Mutating a minibinder against the transcriptional regulator ImmR

The target is the HTH-type transcriptional regulator ImmR from Thomasclavelia ramosa.

Target sequence: MEIGERLKQLRIKRKLTQFEVEELTGINRSTLSLYELGIRVPPIDKLMQLALLYKVSIDYLCGIEKSYSEDVEKVKQGEKAQ

Starting minibinder sequence: NNKSKKELKKIIEERFDEYLEDFKEFVESKEEWKEFKKEMKKKGKSGKLAKKIVKVIKSKDVDEKYVEEEIGEAIFLAFYEGYEEMKKKRNQ

Folding the sequences together gives this model.
């Protein structure tokens, strides 16, 4: 799932309008719409604000949480093999 | 929702210039912006875009709470498509 789709789903799940998110975060409503449509990738500072509002990790928003955990496990397995 | 076609058209017209200026930051150069803005304002003045958006909004039975953002999404998609088409013509 793309970041924009996830942002929209999280917002709707919390029953917030884009205007309400603007009031809570300062992110311009039109800019938020572009993020949710996938036309613009949110910069890290905007992602942090939205992650805090929706109470999710940045890793969850970006879909990299599983990949990070797998990389750590690979390093552990390599050390044990030696 | 209970909004008339006239009310929806008014919202579209009031929001159009705001969203167009917001879209400016996604345009790669000043020259592209001048051309793109001119083309989108021309499309907006024709009334055809507003009619299309009104039809989509009425057909979706959108919750009144979300009507304005659905309008904004439709406008942004039209801008994105217009910008992509303009770029394709330049690369020909």
């Amino acid at each position: 799932m793309e970041i924009g789709e996830r942002l929209k789903q999280l917002r709707i799940k919390r029953k917030l309008t884009q205007f309400e998110v603007e009031e809570l975060t300062g992110i311009n409503r039109s800019t938020l719409s572009l993020y949710e449509l996938g036309i613009r990738v949110p910069p890290i500072d905007k992602l942090m604000q939205l992650a805090l509002l929706y109470k999710v990790s940045i890793d969850y928003l970006c879909g990299i949480e599983k990949s990070y955990s797998e990389d750590v496990e690979k390093v552990k397995q390599g050390e044990k093999a030696q | 929702n209970n909004k008339s076609k006239k009310e929806l058209k008014k919202i579209i017209e009031e929001r159009f210039d705001e969203y167009l200026e917001d879209f400016k930051e996604f345009v790669e150069s000043k020259e592209e912006w001048k051309e793109f803005k001119k083309e989108m304002k021309k499309k907006g003045k024709s009334g055809k875009l507003a009619k299309k958006i009104v039809k989509v909004i009425k057909s979706k039975d959108v919750d009144e709470k979300y009507v304005e953002e659905e309008i904004g999404e439709a406008i942004f998609l039209a801008f994105y498509e217009g910008y992509e088409e303009m770029k394709k013509k330049r690369n020909q």

All structures and binding changes described here are computed predictions, and none has been measured.

The first trial applies Tyr19Phe/Phe23Met/Tyr66Met to the starting design, our incumbent. In binder helix 1, Tyr19 grazes target Arg29 and Ser30, and Phe23 grazes target Leu34; in helix 4, Tyr66 rests on target Ile12 and Thr17. What follows is a predicted impairment of binding. The variant cannot be placed reliably on the target, so contacts cannot tell us which mutation is responsible.

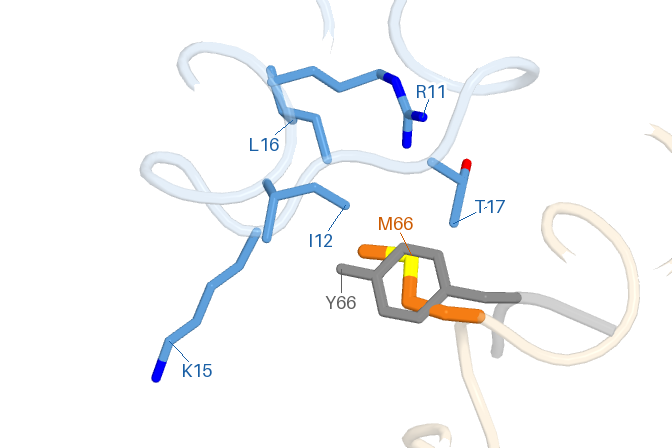
Tyr66Met near target Ile12, Lys15 and Thr17, with the old side chain gray, the new one orange and target residues blue. Here and below, any dashes link polar atoms that lie close in one sampled model; the description keeps to bonds found in a majority of the models.

Next comes Arg15Asp/Phe26Tyr/Glu69Tyr. Binder Arg15 lies near the like-charged target Arg29, and binder Phe26 leans on target Leu34 and Arg40. Binder Glu69 forms a salt bridge with target Arg11 and hydrogen bonds to the backbone of target Gln18. On this prediction, the set would make binding weaker, and no dependable pose emerges. Losing the carboxylate at 69 may outweigh any relief of repulsion at 15, though neither is tested alone.

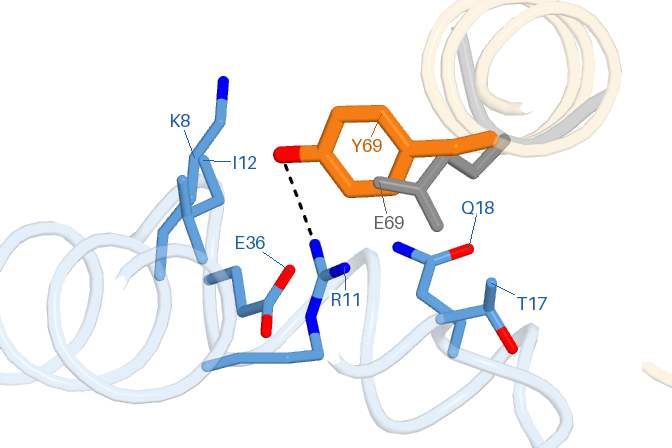
Glu69Tyr beside target Arg11, Thr17 and Gln18.

Lys65His replaces a helix 4 lysine that hydrogen bonds to the backbone of target Lys15 and lies against target Thr17. With this mutation, the complex is expected to be less stable. Its geometry is uncertain, but histidine is shorter and mostly neutral, so it may be unable to reach the target loop as lysine does.

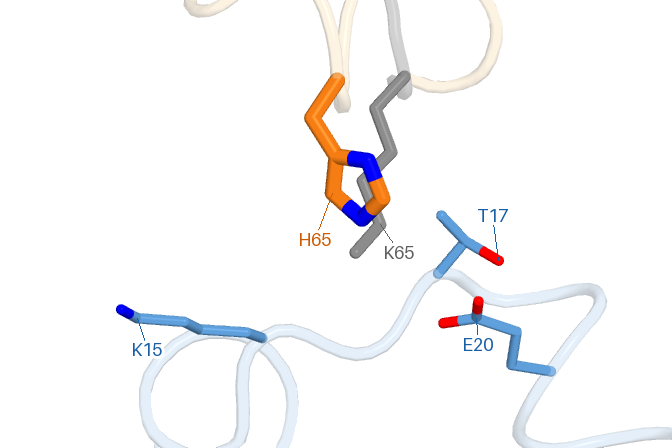
Lys65His with target Lys15, Thr17 and Glu20.

Phe76Met alters a helix 4 residue whose ring covers Ser30, Ser33, Leu34 and Leu37 on a target helix. Under this mutation, predicted binding is better, and Met76 is carried forward. Methionine keeps the contacts with target Ser30 and Leu34. Binder Glu18 gains a salt bridge to target Arg29, and binder Phe26 gains contact with target Thr31 and a backbone hydrogen bond with target Arg40, although binder Leu77 leaves target Leu37. A slimmer, flexible hydrophobe may let helix 1 settle more favorably.

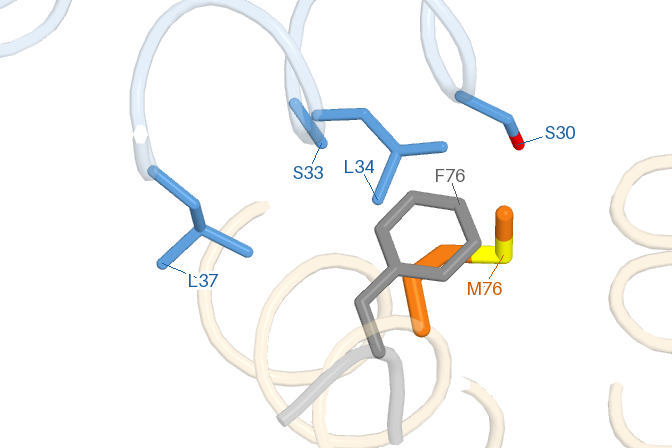
Phe76Met against target Ser30, Ser33, Leu34 and Leu37.

Asp22Tyr/Tyr66Glu/Met76Leu involves both contacting helices. Binder Asp22 hydrogen bonds to target Ser30, binder Tyr66 sits by target Thr17, and binder Met76 touches target Ser30 and Leu34. Once these mutations are introduced, the design is predicted to be a far weaker binder, with no trustworthy pose. Crowding at 22, charge at 66 or branching at 76 could each contribute.

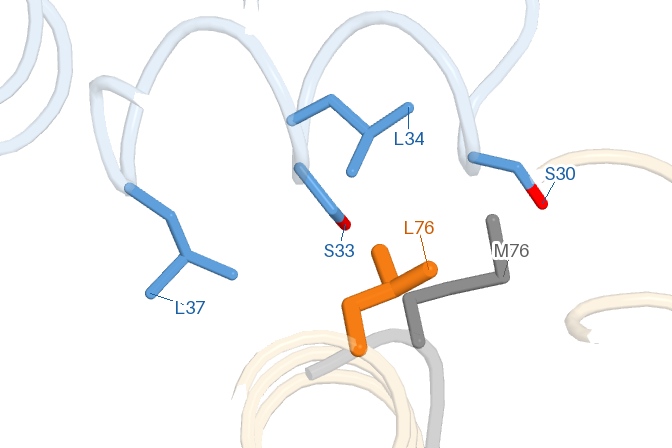
Met76Leu against target Ser30, Ser33, Leu34 and Leu37.

The binder is next changed by Met76Arg, at the methionine lying on target Ser30 and Leu34. The computed result is impaired binding. Arginine keeps those contacts and hydrogen bonds to target Ser30 and Ser33, while binder Glu25 pairs with target Arg40. However, binder Phe26 loses its contact with target Thr31 and its backbone hydrogen bond. The new polar bonds probably fail to repay the cost of putting a large, charged group beside a leucine.

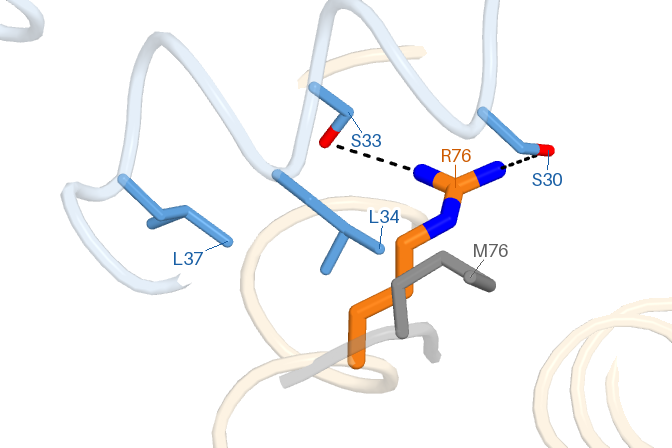
Met76Arg with target Ser30, Ser33, Leu34 and Leu37.

Glu18Arg reverses the charge of the helix 1 residue paired with target Arg29. On this prediction, binding would be about the same, and the incumbent stays. The new arginine finds no lasting partner, which suggests that the salt bridge is worth little, as is common for ion pairs exposed to water.

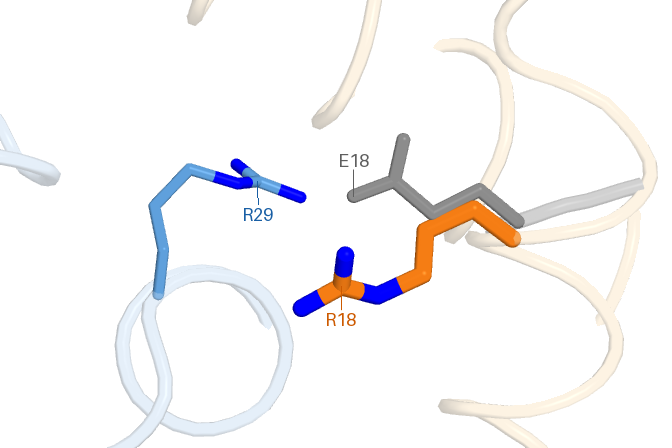
Glu18Arg opposite target Arg29.

Asp22Glu adds a methylene to the binder side chain that touches and hydrogen bonds to target Ser30. Assuming the binder acquires it, the modelled complex will be less stable. Glutamate keeps both interactions, but the backbone hydrogen bond between binder Phe26 and target Arg40 disappears. Accommodating the extra length may nudge helix 1 out of position.

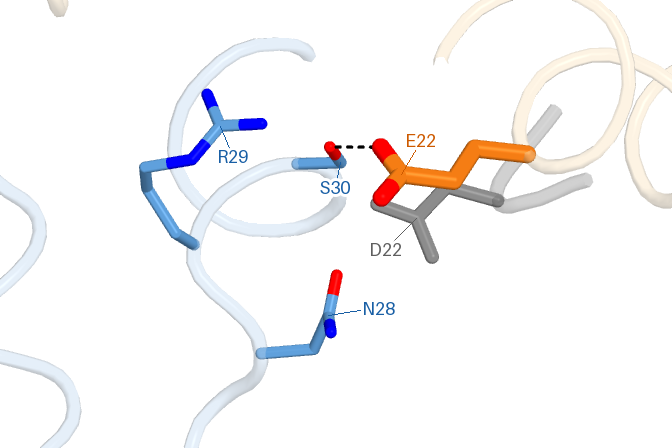
Asp22Glu near target Asn28, Arg29 and Ser30.

Tyr80Lys exchanges the helix 4 ring that rests on Ile39 in a target loop. Under this mutation, predicted binding is far worse. Lysine only brushes target Leu37, and the interface shifts. Binder Phe26 moves from target Thr31 to Ile39 and binder Leu77 regains target Leu37, while binder Glu18 loses its salt bridge and binder Asp22 its packing against target Ser30. A ring probably covers the nonpolar isoleucine in a way that a flexible, charged chain cannot.

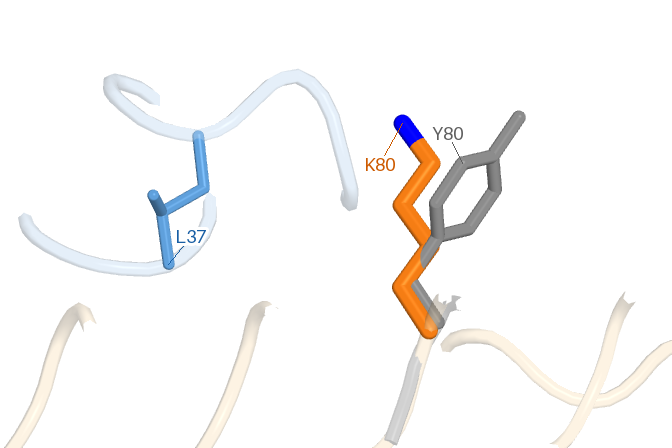
Tyr80Lys near target Leu37, with the old binder laid onto the new pose.

Glu73Asp shortens a helix 4 acid that pairs with target Lys8, touches target Leu37 and lies near the like-charged target Glu36. Once it is introduced, the design becomes a far tighter binder in the prediction, and Asp73 joins Met76 in the incumbent. Aspartate trades the salt bridge for hydrogen bonds to target Gln18 and Ser33, while staying against Leu37 and near Glu36. With the charge unchanged, the likely explanation is reach: the shorter chain holds its carboxylate where both polar partners can meet it.

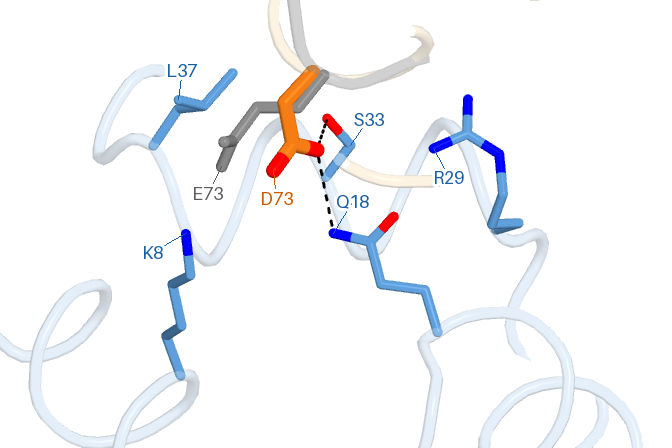
Glu73Asp among target Lys8, Gln18, Ser33 and Leu37.

The binder is then changed by Asp22Val/Glu69Asp/Tyr80His. The old residues engage, respectively, target Ser30, target Arg11 and Gln18, and target Ile39. What follows is a predicted enhancement of binding, and all three mutations are kept. Binder Val22 gives up a hydrogen bond but nestles against target Ser30, Thr31 and Leu34. Binder Asp69 preserves the glutamate's interactions and adds target Thr17, and binder His80 still covers target Ile39. Along helix 1, Arg15 now touches target Arg29, and Glu18 and Tyr19 meet target Ser30, although Phe26 leaves target Leu34. Closer packing is a plausible cause, but this trial cannot divide the credit.

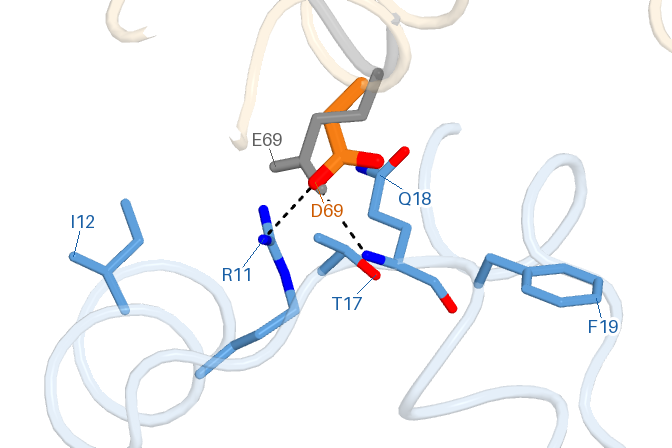
Glu69Asp beside target Arg11, Thr17 and Gln18.

In Glu18Asp/Tyr66Glu/Met76Gly, the outgoing glutamate contacts target Arg29 and Ser30, the tyrosine target Thr17, and the methionine target Ser30, Leu34 and Leu37. On this prediction, the combination would weaken binding. Binder Asp18 and Gly76 hardly reach the target, and Glu66 has no settled contact. Binder Arg15 and Tyr19 pick up hydrogen bonds, but other contacts go, including a salt bridge from binder Glu70 to target Lys8. Lost packing, perhaps especially at 76, is a reasonable suspect, though no mutation is isolated.

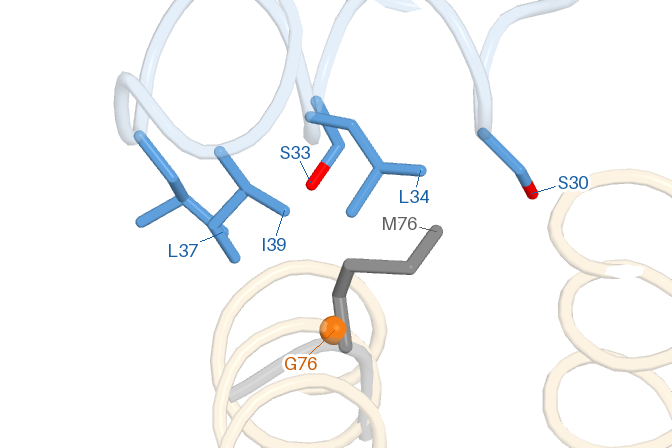
Met76Gly with target Ser30, Leu34, Leu37 and Ile39.

Asp69Leu replaces the binder acid that pairs with target Arg11, touches target Thr17 and hydrogen bonds to the backbone of target Gln18. With leucine there, the complex is expected to be far less stable, and no convincing arrangement is found. Leucine is similarly branched but can make neither polar interaction, so the carboxylate appears to be an anchor.

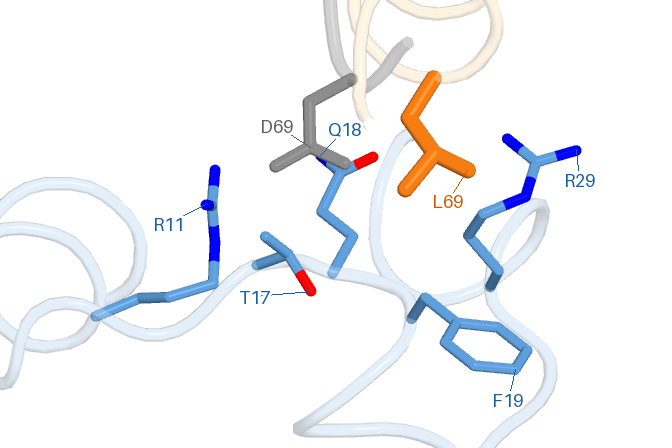
Asp69Leu near target Arg11, Thr17 and Gln18.

Glu68Trp puts a large ring at a helix 4 position that only skims target Arg29. Under this mutation, computed binding is worse. Tryptophan makes no persistent contact, while binder Arg15 and Glu18 lose their packing against target Arg29 and Ser30, respectively. Its bulk may disturb helix 1 while offering nothing in return.

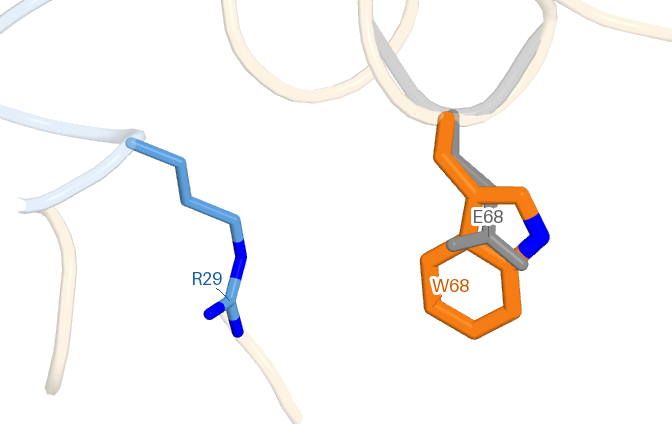
Glu68Trp near target Arg29.

Asp69Glu restores the starting residue where the binder's aspartate meets target Arg11, Thr17 and Gln18. Once it is introduced, the design is modelled as a weaker binder. The salt bridge and backbone hydrogen bond survive, but the contact with target Thr17 does not. This isolates one member of the earlier triple mutation: aspartate is preferred in this background, probably because it draws the helix closer to the target loop.

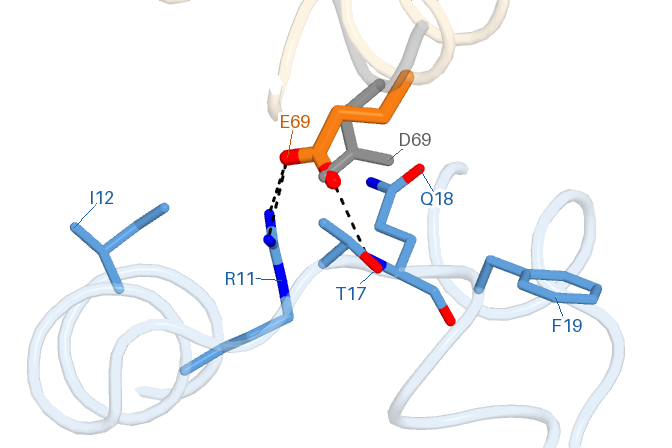
Asp69Glu beside target Arg11, Thr17 and Gln18.

The binder is next changed by Glu25Trp, at a helix 1 acid that forms a salt bridge with target Arg40. Essentially no net effect on binding is predicted, and the incumbent keeps Glu25. Tryptophan lies against the same arginine, so one modest interaction seems to substitute for another.

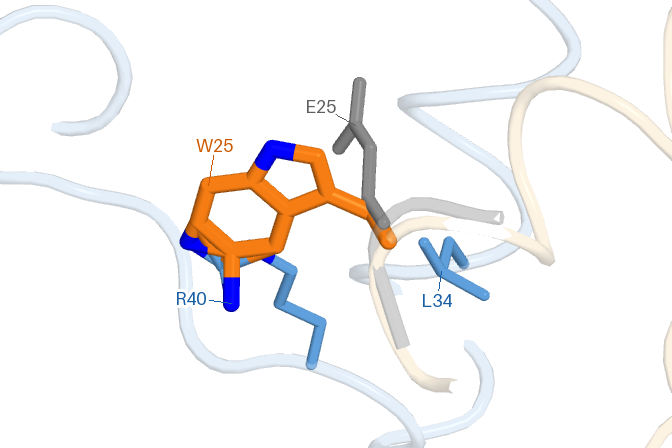
Glu25Trp with target Leu34 and Arg40.

In Tyr19His/Val22Arg/Tyr66Met, the old residues touch, respectively, target Ser30, the target patch of Ser30, Thr31 and Leu34, and target Thr17. On this prediction, binding would be weaker. Yet binder His19 hydrogen bonds to target Ser30, binder Arg22 to target Asn28 and Thr31, and binder Met66 spreads over target Ile12, Lys15, Leu16 and Thr17. Binder Lys65 also gains a salt bridge to target Glu20. The contacts do not readily explain the result, though position 22 loses target Leu34 and its new charge may be costly to desolvate.

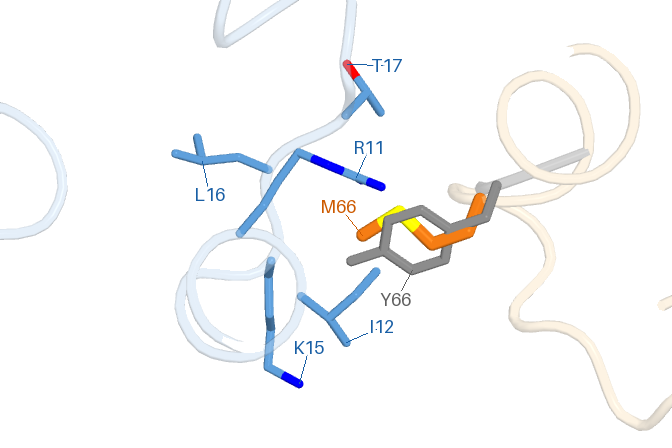
Tyr66Met with target Ile12, Lys15, Leu16 and Thr17.

Glu18Trp/Tyr66Ile/Asp73Thr replaces the glutamate paired with target Arg29, the tyrosine on target Thr17 and the aspartate bonded to target Gln18 and Ser33. Assuming the binder acquires all three, the complex is predicted to be far less stable, with no well-defined pose. Given the earlier sensitivity of position 73, losing its carboxylate is a likely contributor, but the other mutations cannot be excluded.

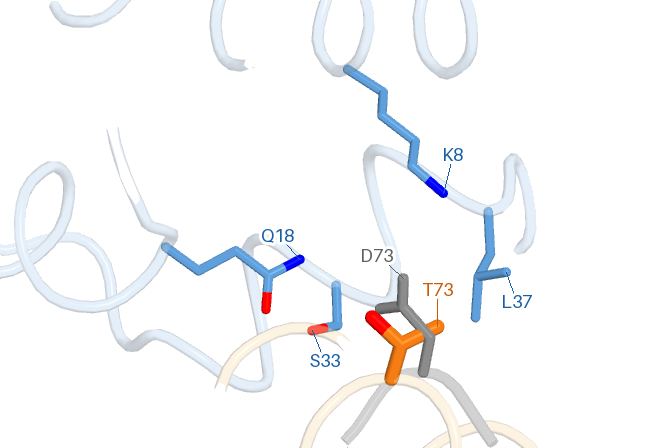
Asp73Thr among target Lys8, Gln18, Ser33 and Leu37.

The best design overall carries Asp22Val/Glu69Asp/Glu73Asp/Phe76Met/Tyr80His. It is predicted to bind far better than the start, and its interface is modelled with confidence.

Final sequence: NNKSKKELKKIIEERFDEYLEVFKEFVESKEEWKEFKKEMKKKGKSGKLAKKIVKVIKSKDVDEKYVEDEIGDAIMLAFHEGYEEMKKKRNQ

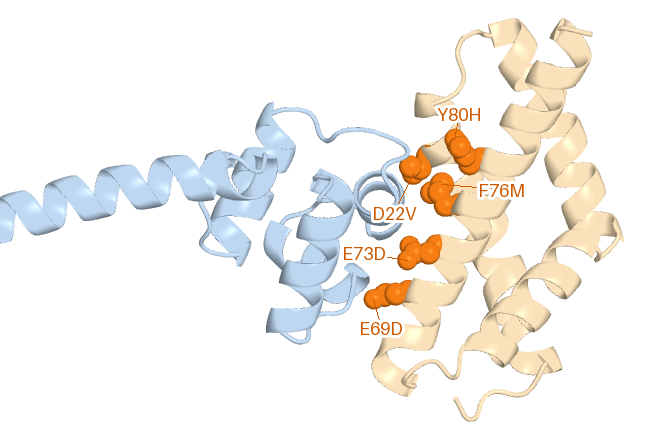
The whole final complex, with the target pale blue, the binder pale orange and side chains that differ from the start as orange spheres.

The predictions favor a binder anchored by two short acids on helix 4. Asp69 engages target Arg11, Thr17 and the Gln18 backbone, while Asp73 hydrogen bonds to target Gln18 and Ser33; at both positions aspartate outperforms glutamate. On the same helix, they favor lysine at 65 to reach the target Lys15 backbone, methionine at 76 against target Leu34 and Leu37, and a ring at 80, tyrosine or histidine, over target Ile39. On helix 1, a compact residue at 22 appears to suit the surface around target Ser30, although valine is never tested alone. Every variant replacing binder Tyr66 fares worse, but always alongside other mutations.

The predictions argue against removing the charge at 69, lengthening the acids at 22, 69 or 73, placing a long positive side chain at 76 or 80, and adding tryptophan at 68. The salt bridges from binder Glu18 and Glu25 each look replaceable, and additional hydrogen bonds do not by themselves improve predicted binding. What this target seems to reward is side chains whose length and chemistry let both helices sit close.